Point mutations in a minibinder against a putative bacterial α/β hydrolase or acyltransferase

Target sequence: MVAATNFALLHGGGQGSWVWDDVIGELSASGDCITLDVPGCGRKRERDTSAIEFDDIVAELISDIETSGMRDVVLVGHSQAGMPMSQMVEVAPELFSRLVYVTCSAPPPGTSLLELIGNCRHGEHEDQVGYPLDPKTTSFEERFAVMFCNDMSAPEREAFLAKLGRDMWPASSYMYLDWRYDHLGTVASTYVVCERDMSLPTLWQKRFAETLRVDRVVRIDAGHQVMNTQPEALAAILLAEAQSTEEDHACRV

Starting binder sequence: SALERYRAMAEKGLINTPEVRARRIELAEIILRQMLLGEGDPLSPEEFDEFVAIDLLIREQMARARK

Folding the sequences together gives this model.
């Protein structure tokens, strides 16, 4: 009997564990899943996070996985989840069998996430990711519609945007500076490039994949919220990468 | 100026204190709520200058500590 694959799924900024609901359904026949929440997000929305430091976030996420009883975990992260994923592997390397980064950010050491995001349009500053619309002249709703929903139908966009505004990572996570990546060569990893992503342009995704020292790159024709717009395709990628014996960087897509 | 005040504090070893760290987070939360949630007013120009000064000096201290 082949043991089921264990997945831990970690949301990005401004979101919570609820983003994985459709992906869990697609994975259930082939593996066990848990969905995590960063303090202040999802099931942890009521937390006072003002005194929570980034290392506390990392420790809590590891504890949540350990409490679940899962071992040999395939850790899957979306967007800014790439930041704690690196530190989680550093702290608890034996817990994880593989990392899958779904269009994740990875700030260079000494640069905070807030500094990396910046306050400009994409391409205006080489060291800042920026926004798809000018943040000085557009509303948060206008920017988020483009950032998250460019590959959604109008009803899908309306439903998704209605879920935003209730989840925020601790402010310390946006100010943290001590990013470390050199240890990541010890765990097999895949970066999923979302080719139509309007939050993290593909040039930035490629830079982040390099910073994260990934073994494999897989591409999907999707926007930022691929787990919501193409849950079946993402689940197929997750299952294939979880079962890979990993000999090279070749991706089948 | 905010930068002059905080630089004087940094020269006395007083930049990475609980009080300065708490102020940095307080200002960051205002920025982040507006940026991420569309909530609240932006920092005043004086508050923004203060945030930039604190953030710069803490980054400088951390860069020296890594050497």
């Amino acid at each position: 009997m082949v043991a089921a694959t264990n997945f831990a799924l970690l949301h990005g900024g401004g979101q919570g564990s609820w983003v994985w609901d459709d992906v869990i359904g697609e994975l259930s026949a082939s593996g066990d899943c848990i969905t995590l929440d960063v303090p202040g997000c999802g099931r942890k929305r009521e937390r006072d996070t003002s005194a929570i430091e980034f290392d506390d976030i990392v420790a809590e996420l590891i504890s949540d996985i350990e409490t679940s009883g899962m071992r040999d975990v395939v850790l899957v992260g979306h967007s800014q989840a790439g930041m704690p994923m690196s530190q989680m592997v550093e702290v608890a390397p034996e817990l994880f069998s593989r990392l899958v980064y779904v269009t994740c950010s990875a700030p260079p050491p000494g640069t905070s996430l807030l500094e990396l995001i910046g306050n400009c349009r994409h391409g205006e500053h080489e060291d800042q990711v920026g926004y798809p619309l000018d943040p000085k002249t557009t509303s948060f709703e206008e920017r988020f519609a483009v950032m998250f929903c460019n590959d959604m139908s109008a009803p899908e966009r309306e439903a998704f945007l209605a879920k935003l505004g209730r989840d925020m990572w601790p402010a310390s996570s946006y100010m943290y500076l001590d990013w470390r990546y050199d240890h990541l060569g010890t765990v097999a990893s895949t970066y999923v490039v979302c080719e139509r992503d309007m939050s993290l342009p593909t040039l930035w995704q490629k830079r982040f994949a390099e910073t994260l020292r990934v073994d494999r790159v897989v591409r999907i024709d999707a926007g930022h919220q691929v787990m919501n717009t193409q849950p079946e395709a993402l689940a197929a990628i997750l299952l294939a990468e979880a079962q890979s014996t990993e000999e090279d960087h070749a991706c089948r897509v | 100026s905010a930068l002059e005040r905080y630089r004087a504090m940094a020269e006395k070893g007083l930049i990475n204190t609980p009080e300065v760290r708490a102020r940095r987070i307080e200002l960051a939360e205002i920025i982040l709520r507006q940026m991420l949630l569309g909530e609240g007013d932006p920092l005043s120009p004086e508050e923004f200058d203060e945030f930039v000064a604190i953030d710069l000096l803490i980054r400088e201290q951390m860069a020296r500590a890594r050497k």

The site is a largely nonpolar surface formed by target L114, M168, A171, Y174, M175 and L177, with acidic E115 and D178 alongside and loops around G14 and K136 nearby. The 67-residue starting binder covers it with its second and third helices, which are joined by a loop. All structures and binding effects described here come from computation, and none has been measured.

The first mutant, R33D, reverses the charge of a second-helix arginine that lies against target M168. Predicted affinity is essentially unchanged, and the mutation is not kept. The aspartate only grazes M168, but binder L36 and L37 now reach that methionine, which may make up for the loss.

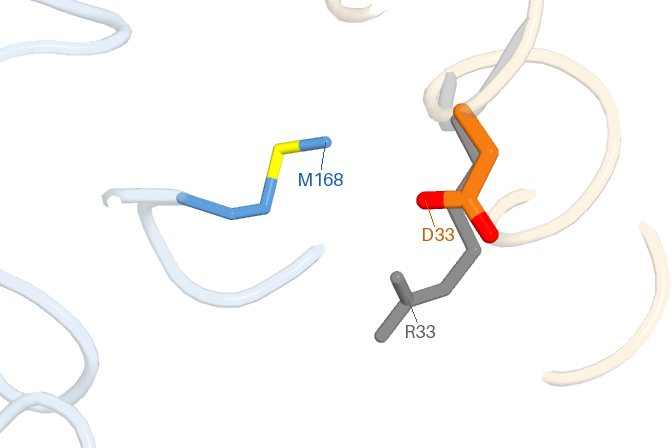
R33D beside target M168, with the old side chain in gray, the new one in orange and target residues in blue. In every panel, a dashed line is a polar contact in that particular model; the text counts only contacts that most of the models share.

A28R places a long, charged side chain where a second-helix alanine rests on target M175. Predicted affinity decreases sharply, and the model no longer finds a credible bound arrangement. The helix probably sits too close to the methionine to admit an arginine, although charge could matter as well as size.

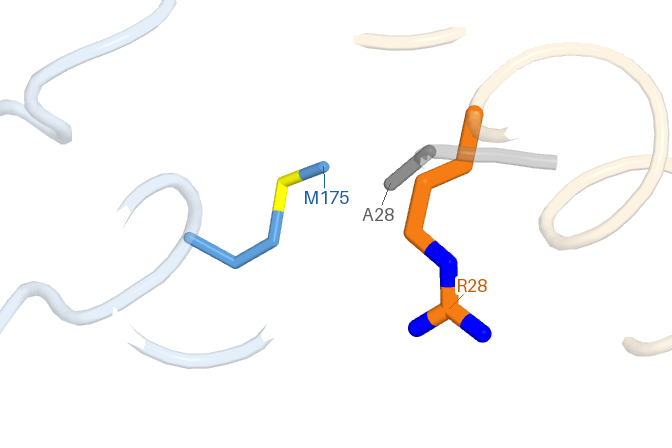
A28R and target M175.

One residue further along, E29Y replaces a glutamate that makes only glancing contact with target T49, S50 and A171. The mutant shows a decrease in predicted affinity. The tyrosine packs on target M168, while binder I25 loses its hold on target A171 and S172. Accommodating the rigid ring may cost more than its new contact returns.

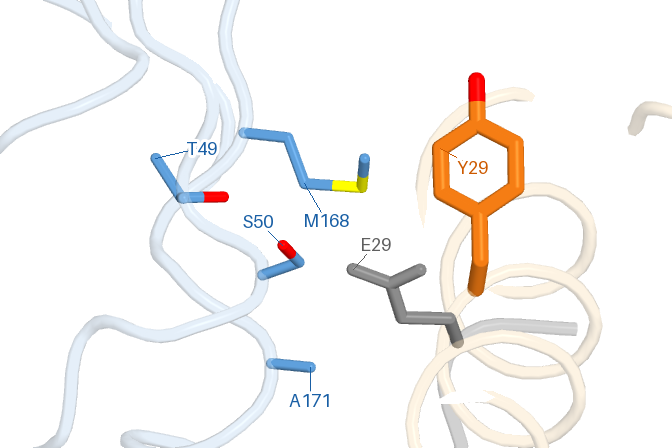
E29Y with target T49, S50, M168 and A171.

In M35F, an aromatic ring replaces the second-helix methionine that packs against target L114. Predicted affinity decreases. The phenylalanine gives up that packing and merely brushes target N119, F140 and R143, suggesting that a flexible chain follows this surface better than a flat ring does.

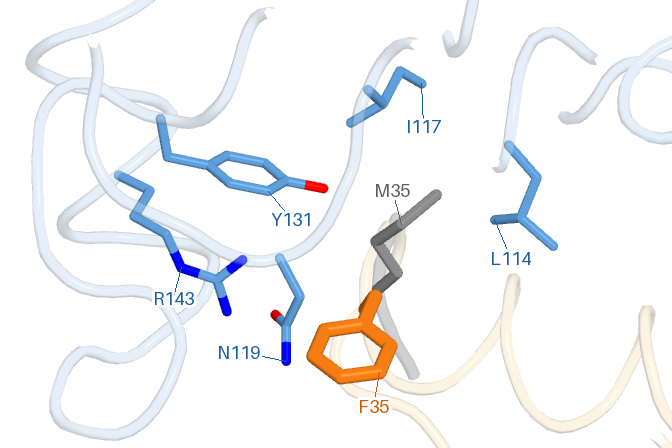
M35F with target L114, I117, N119, Y131 and R143.

L32M alters a leucine in the middle of the second helix that contacts target M168, A171 and Y174. The result is a decrease in predicted affinity. Methionine touches the same residues, so the contacts alone do not explain it. Branched leucine may fill the space more snugly, with less flexibility to lose on binding.

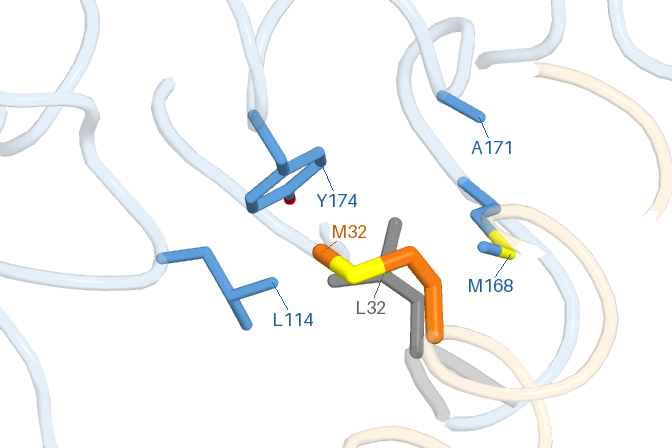
L32M among target L114, M168, A171 and Y174.

A turn along the same helix, L36F substitutes a leucine that leans on target Y174. Predicted affinity increases, and this mutant becomes the best design so far. The phenylalanine retains Y174 and also reaches target G14, F144 and M168. Binder M35 gains packing on target F140 and F144, binder L37 shifts from target G165 to R166, and binder I25 leaves target A171 and S172. The ring appears to fill a hydrophobic recess that leucine only partly occupies, with the target glycine allowing a close approach.

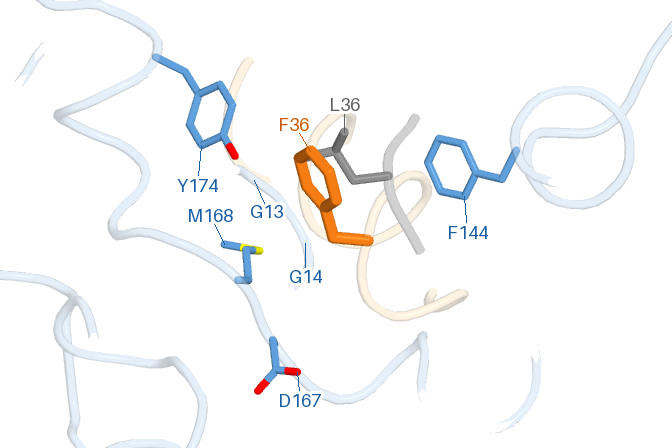
L36F with target G13, G14, F144, D167, M168 and Y174.

On the L36F background, I58V shortens a third-helix isoleucine that barely reaches target L177. Predicted affinity stays about level, so isoleucine remains. Valine is just as marginal a neighbor of L177, and binder R59 loses its packing on target G110. The missing methylene group evidently contributes little here.

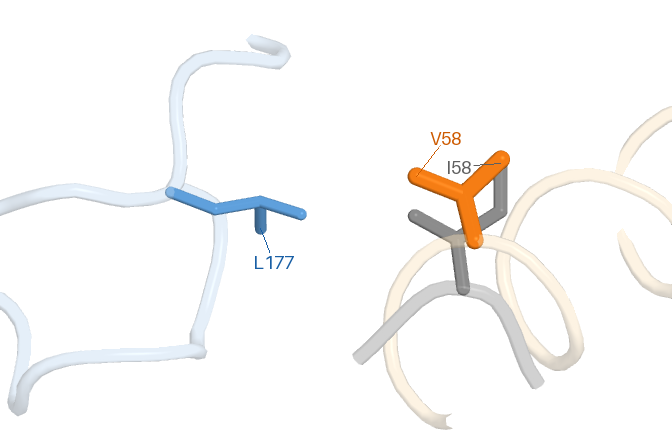
I58V beside target L177.

E29M, also added to L36F, replaces the glutamate that in this background packs on target A171. Predicted affinity increases, making L36F/E29M the best design so far. The methionine itself touches target M168 and A171 only lightly. Elsewhere, the backbone of binder M35 gains a hydrogen bond to target R143, and binder F48 and V52 settle on target G118 and E115, respectively. Binder L32 and R33 lose contact with target M168, as does binder M35 with target F140. The benefit may come from removing a charge beside a nonpolar patch and letting the binder reseat. Tyrosine also removes that charge, albeit in the starting background, so the slimmer, more pliable shape of methionine probably matters too.

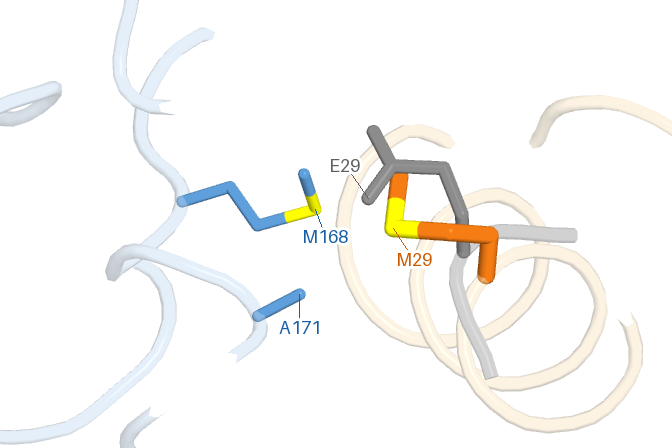
E29M with target M168 and A171.

L32K introduces a charge in place of the leucine that now packs on target L114, A171 and Y174. There is a large decrease in predicted affinity, and no reliable complex is modelled. Burying a lysine among these residues would strip water from its amino group without supplying an acidic partner. Together with L32M, this suggests that the position needs both nonpolar character and the right shape.

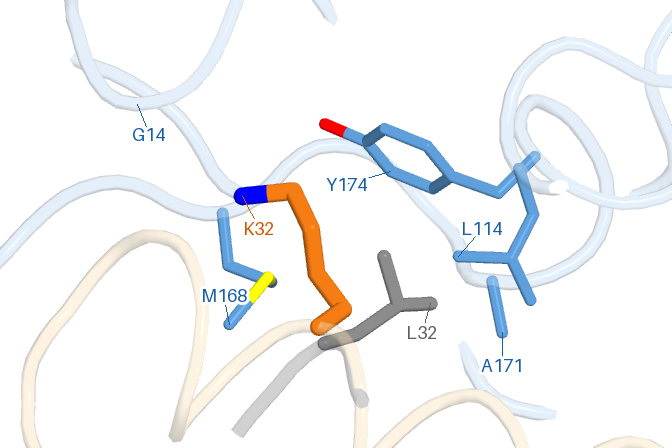
L32K with target G14, L114, M168, A171 and Y174.

R24F changes a second-helix arginine that both packs on target M175 and donates a hydrogen bond to its backbone. Predicted affinity decreases relative to L36F/E29M. The ring still lies against M175 but cannot make the hydrogen bond, a likely cause of the decline. Binder I31, F48 and V52 also lose their contacts with target L114, G118 and E115, respectively.

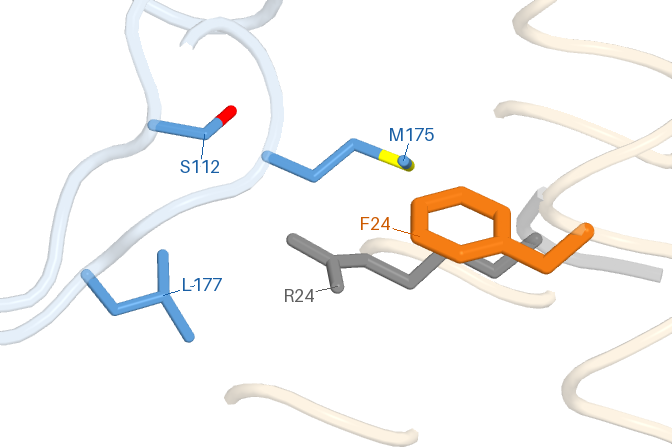
R24F with target S112, M175 and L177.

R24Y replaces the same arginine, with its packing and hydrogen bond at target M175, by a ring bearing a hydroxyl group. Here too, predicted affinity decreases. Tyrosine packs on M175 without bonding to its backbone, so the hydroxyl apparently cannot stand in for the guanidinium group. Binder M29 gains packing on target M168 and A171, but binder I31 leaves target L114 and binder F36 leaves target G13.

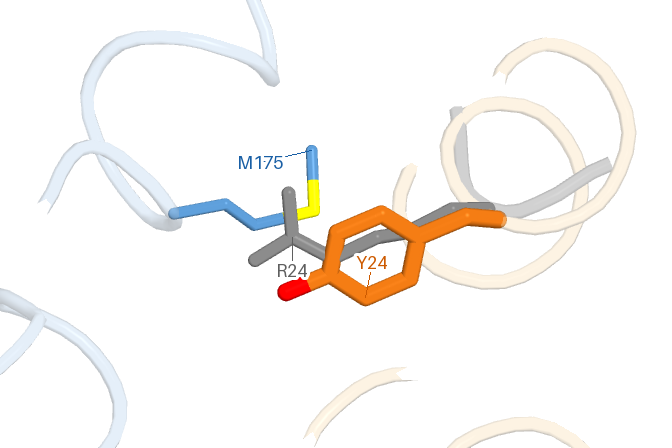
R24Y beside target M175, with the previous binder superimposed on the new pose.

R24M puts an unbranched, uncharged chain in place of the arginine that meets target M175. A decrease in predicted affinity follows. The methionine hardly touches M175, and binder I31 again parts from target L114. All three replacements lose the backbone hydrogen bond, whether or not they preserve packing, which suggests that this bond helps hold the helix in position.

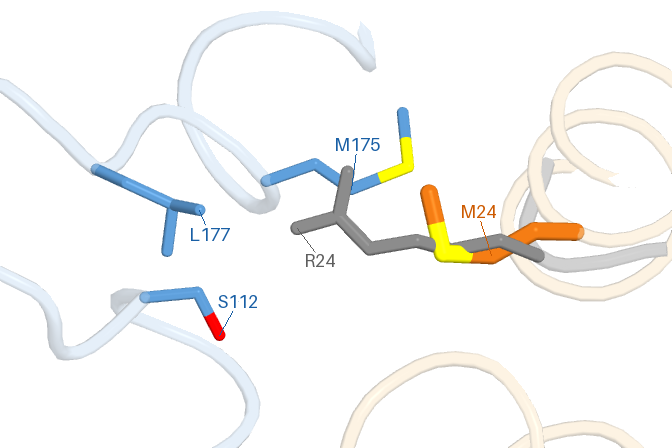
R24M with target S112, M175 and L177.

In the binder's connecting loop, L43F enlarges a leucine that has no consistent contact with the target. Predicted affinity is about the same, and the mutation is not carried forward. The phenylalanine does pack on target N119, P135 and K136, and binder R33, L37 and F51 pick up contacts as well. These additions bring no clear benefit, perhaps because the ring lies on a fairly polar, exposed rim.

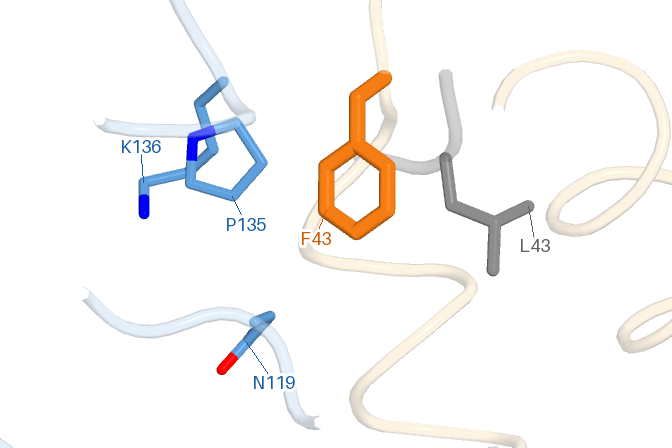
L43F with target N119, P135 and K136, with the previous binder overlaid on the new pose.

P42V replaces the neighboring loop proline, which rests on target K136. Predicted affinity increases, and L36F/E29M/P42V becomes the best design so far. Valine packs on both K136 and T137 of the target. Binder D41 now lies against target S139 and hydrogen bonds to the backbone of target F140, including through its own backbone, while the bond from binder M35 to target R143 is lost. Removing the proline ring plausibly frees the loop to align with the target's main chain.

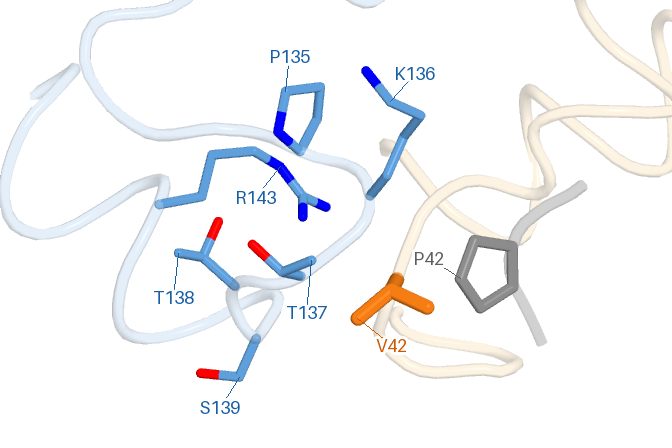
P42V with target P135, K136, T137, T138, S139 and R143, with the previous binder laid over the new pose.

R59T, made in this triple mutant, shortens a third-helix arginine that packs on target G110 and forms a salt bridge with target E115. Predicted affinity decreases by a wide margin. Threonine keeps the packing and hydrogen bonds to the G110 backbone, but the salt bridge is gone, as are the distant contacts of binder D41 with target S139 and F140. The ion pair probably anchors this side of the interface in a way that a short, neutral side chain cannot.

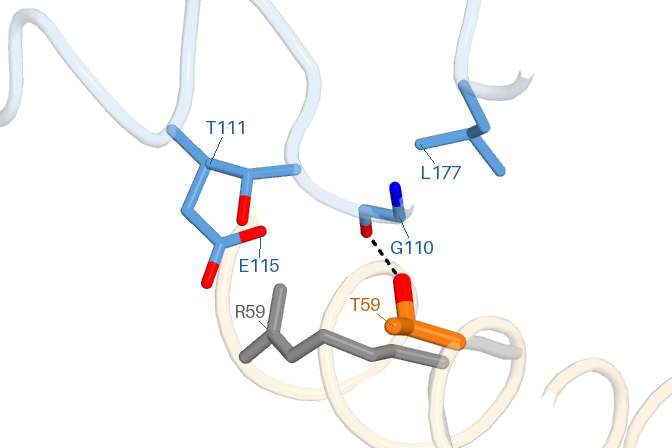
R59T with target G110, T111, E115 and L177.

The best design overall is L36F/E29M/P42V, which has a confidently modelled interface and a large increase in predicted affinity over the starting binder.

Final binder sequence: SALERYRAMAEKGLINTPEVRARRIELAMIILRQMFLGEGDVLSPEEFDEFVAIDLLIREQMARARK

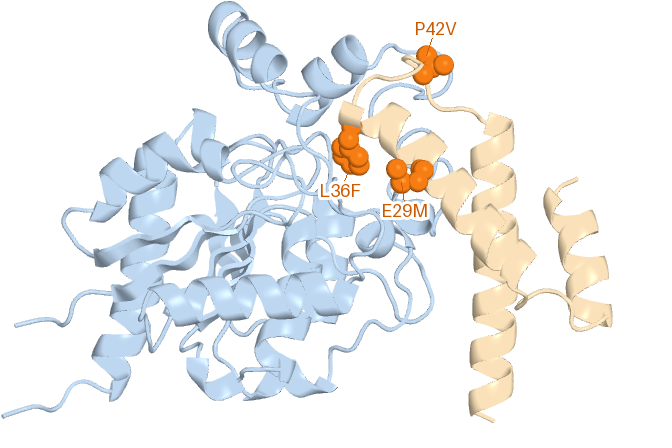
The final complex, with the target in pale blue, the binder in pale orange and the side chains that differ from the start as orange spheres.

The predictions favor a binder whose second helix presents a closely fitted nonpolar face to this target. That means a small residue at binder position 28 against target M175, leucine at 32 against target A171 and Y174, and phenylalanine at 36 in the recess by target G13, G14, M168 and Y174. Flexible methionine is preferred at 29 and 35. Around this core, the predictions favor arginine at 24 to bond with the target M175 backbone, arginine at 59 to pair with target E115, and valine rather than proline at 42, where the binder loop runs along target residues 135 to 140. Binder positions 33, 43 and 58 tolerate the substitutions tried but gain nothing from them. The changes to avoid, by these predictions, are long charged side chains at 28 or 32, methionine at 32, aromatic rings at 29 or 35, and loss of the arginine at 24 or 59.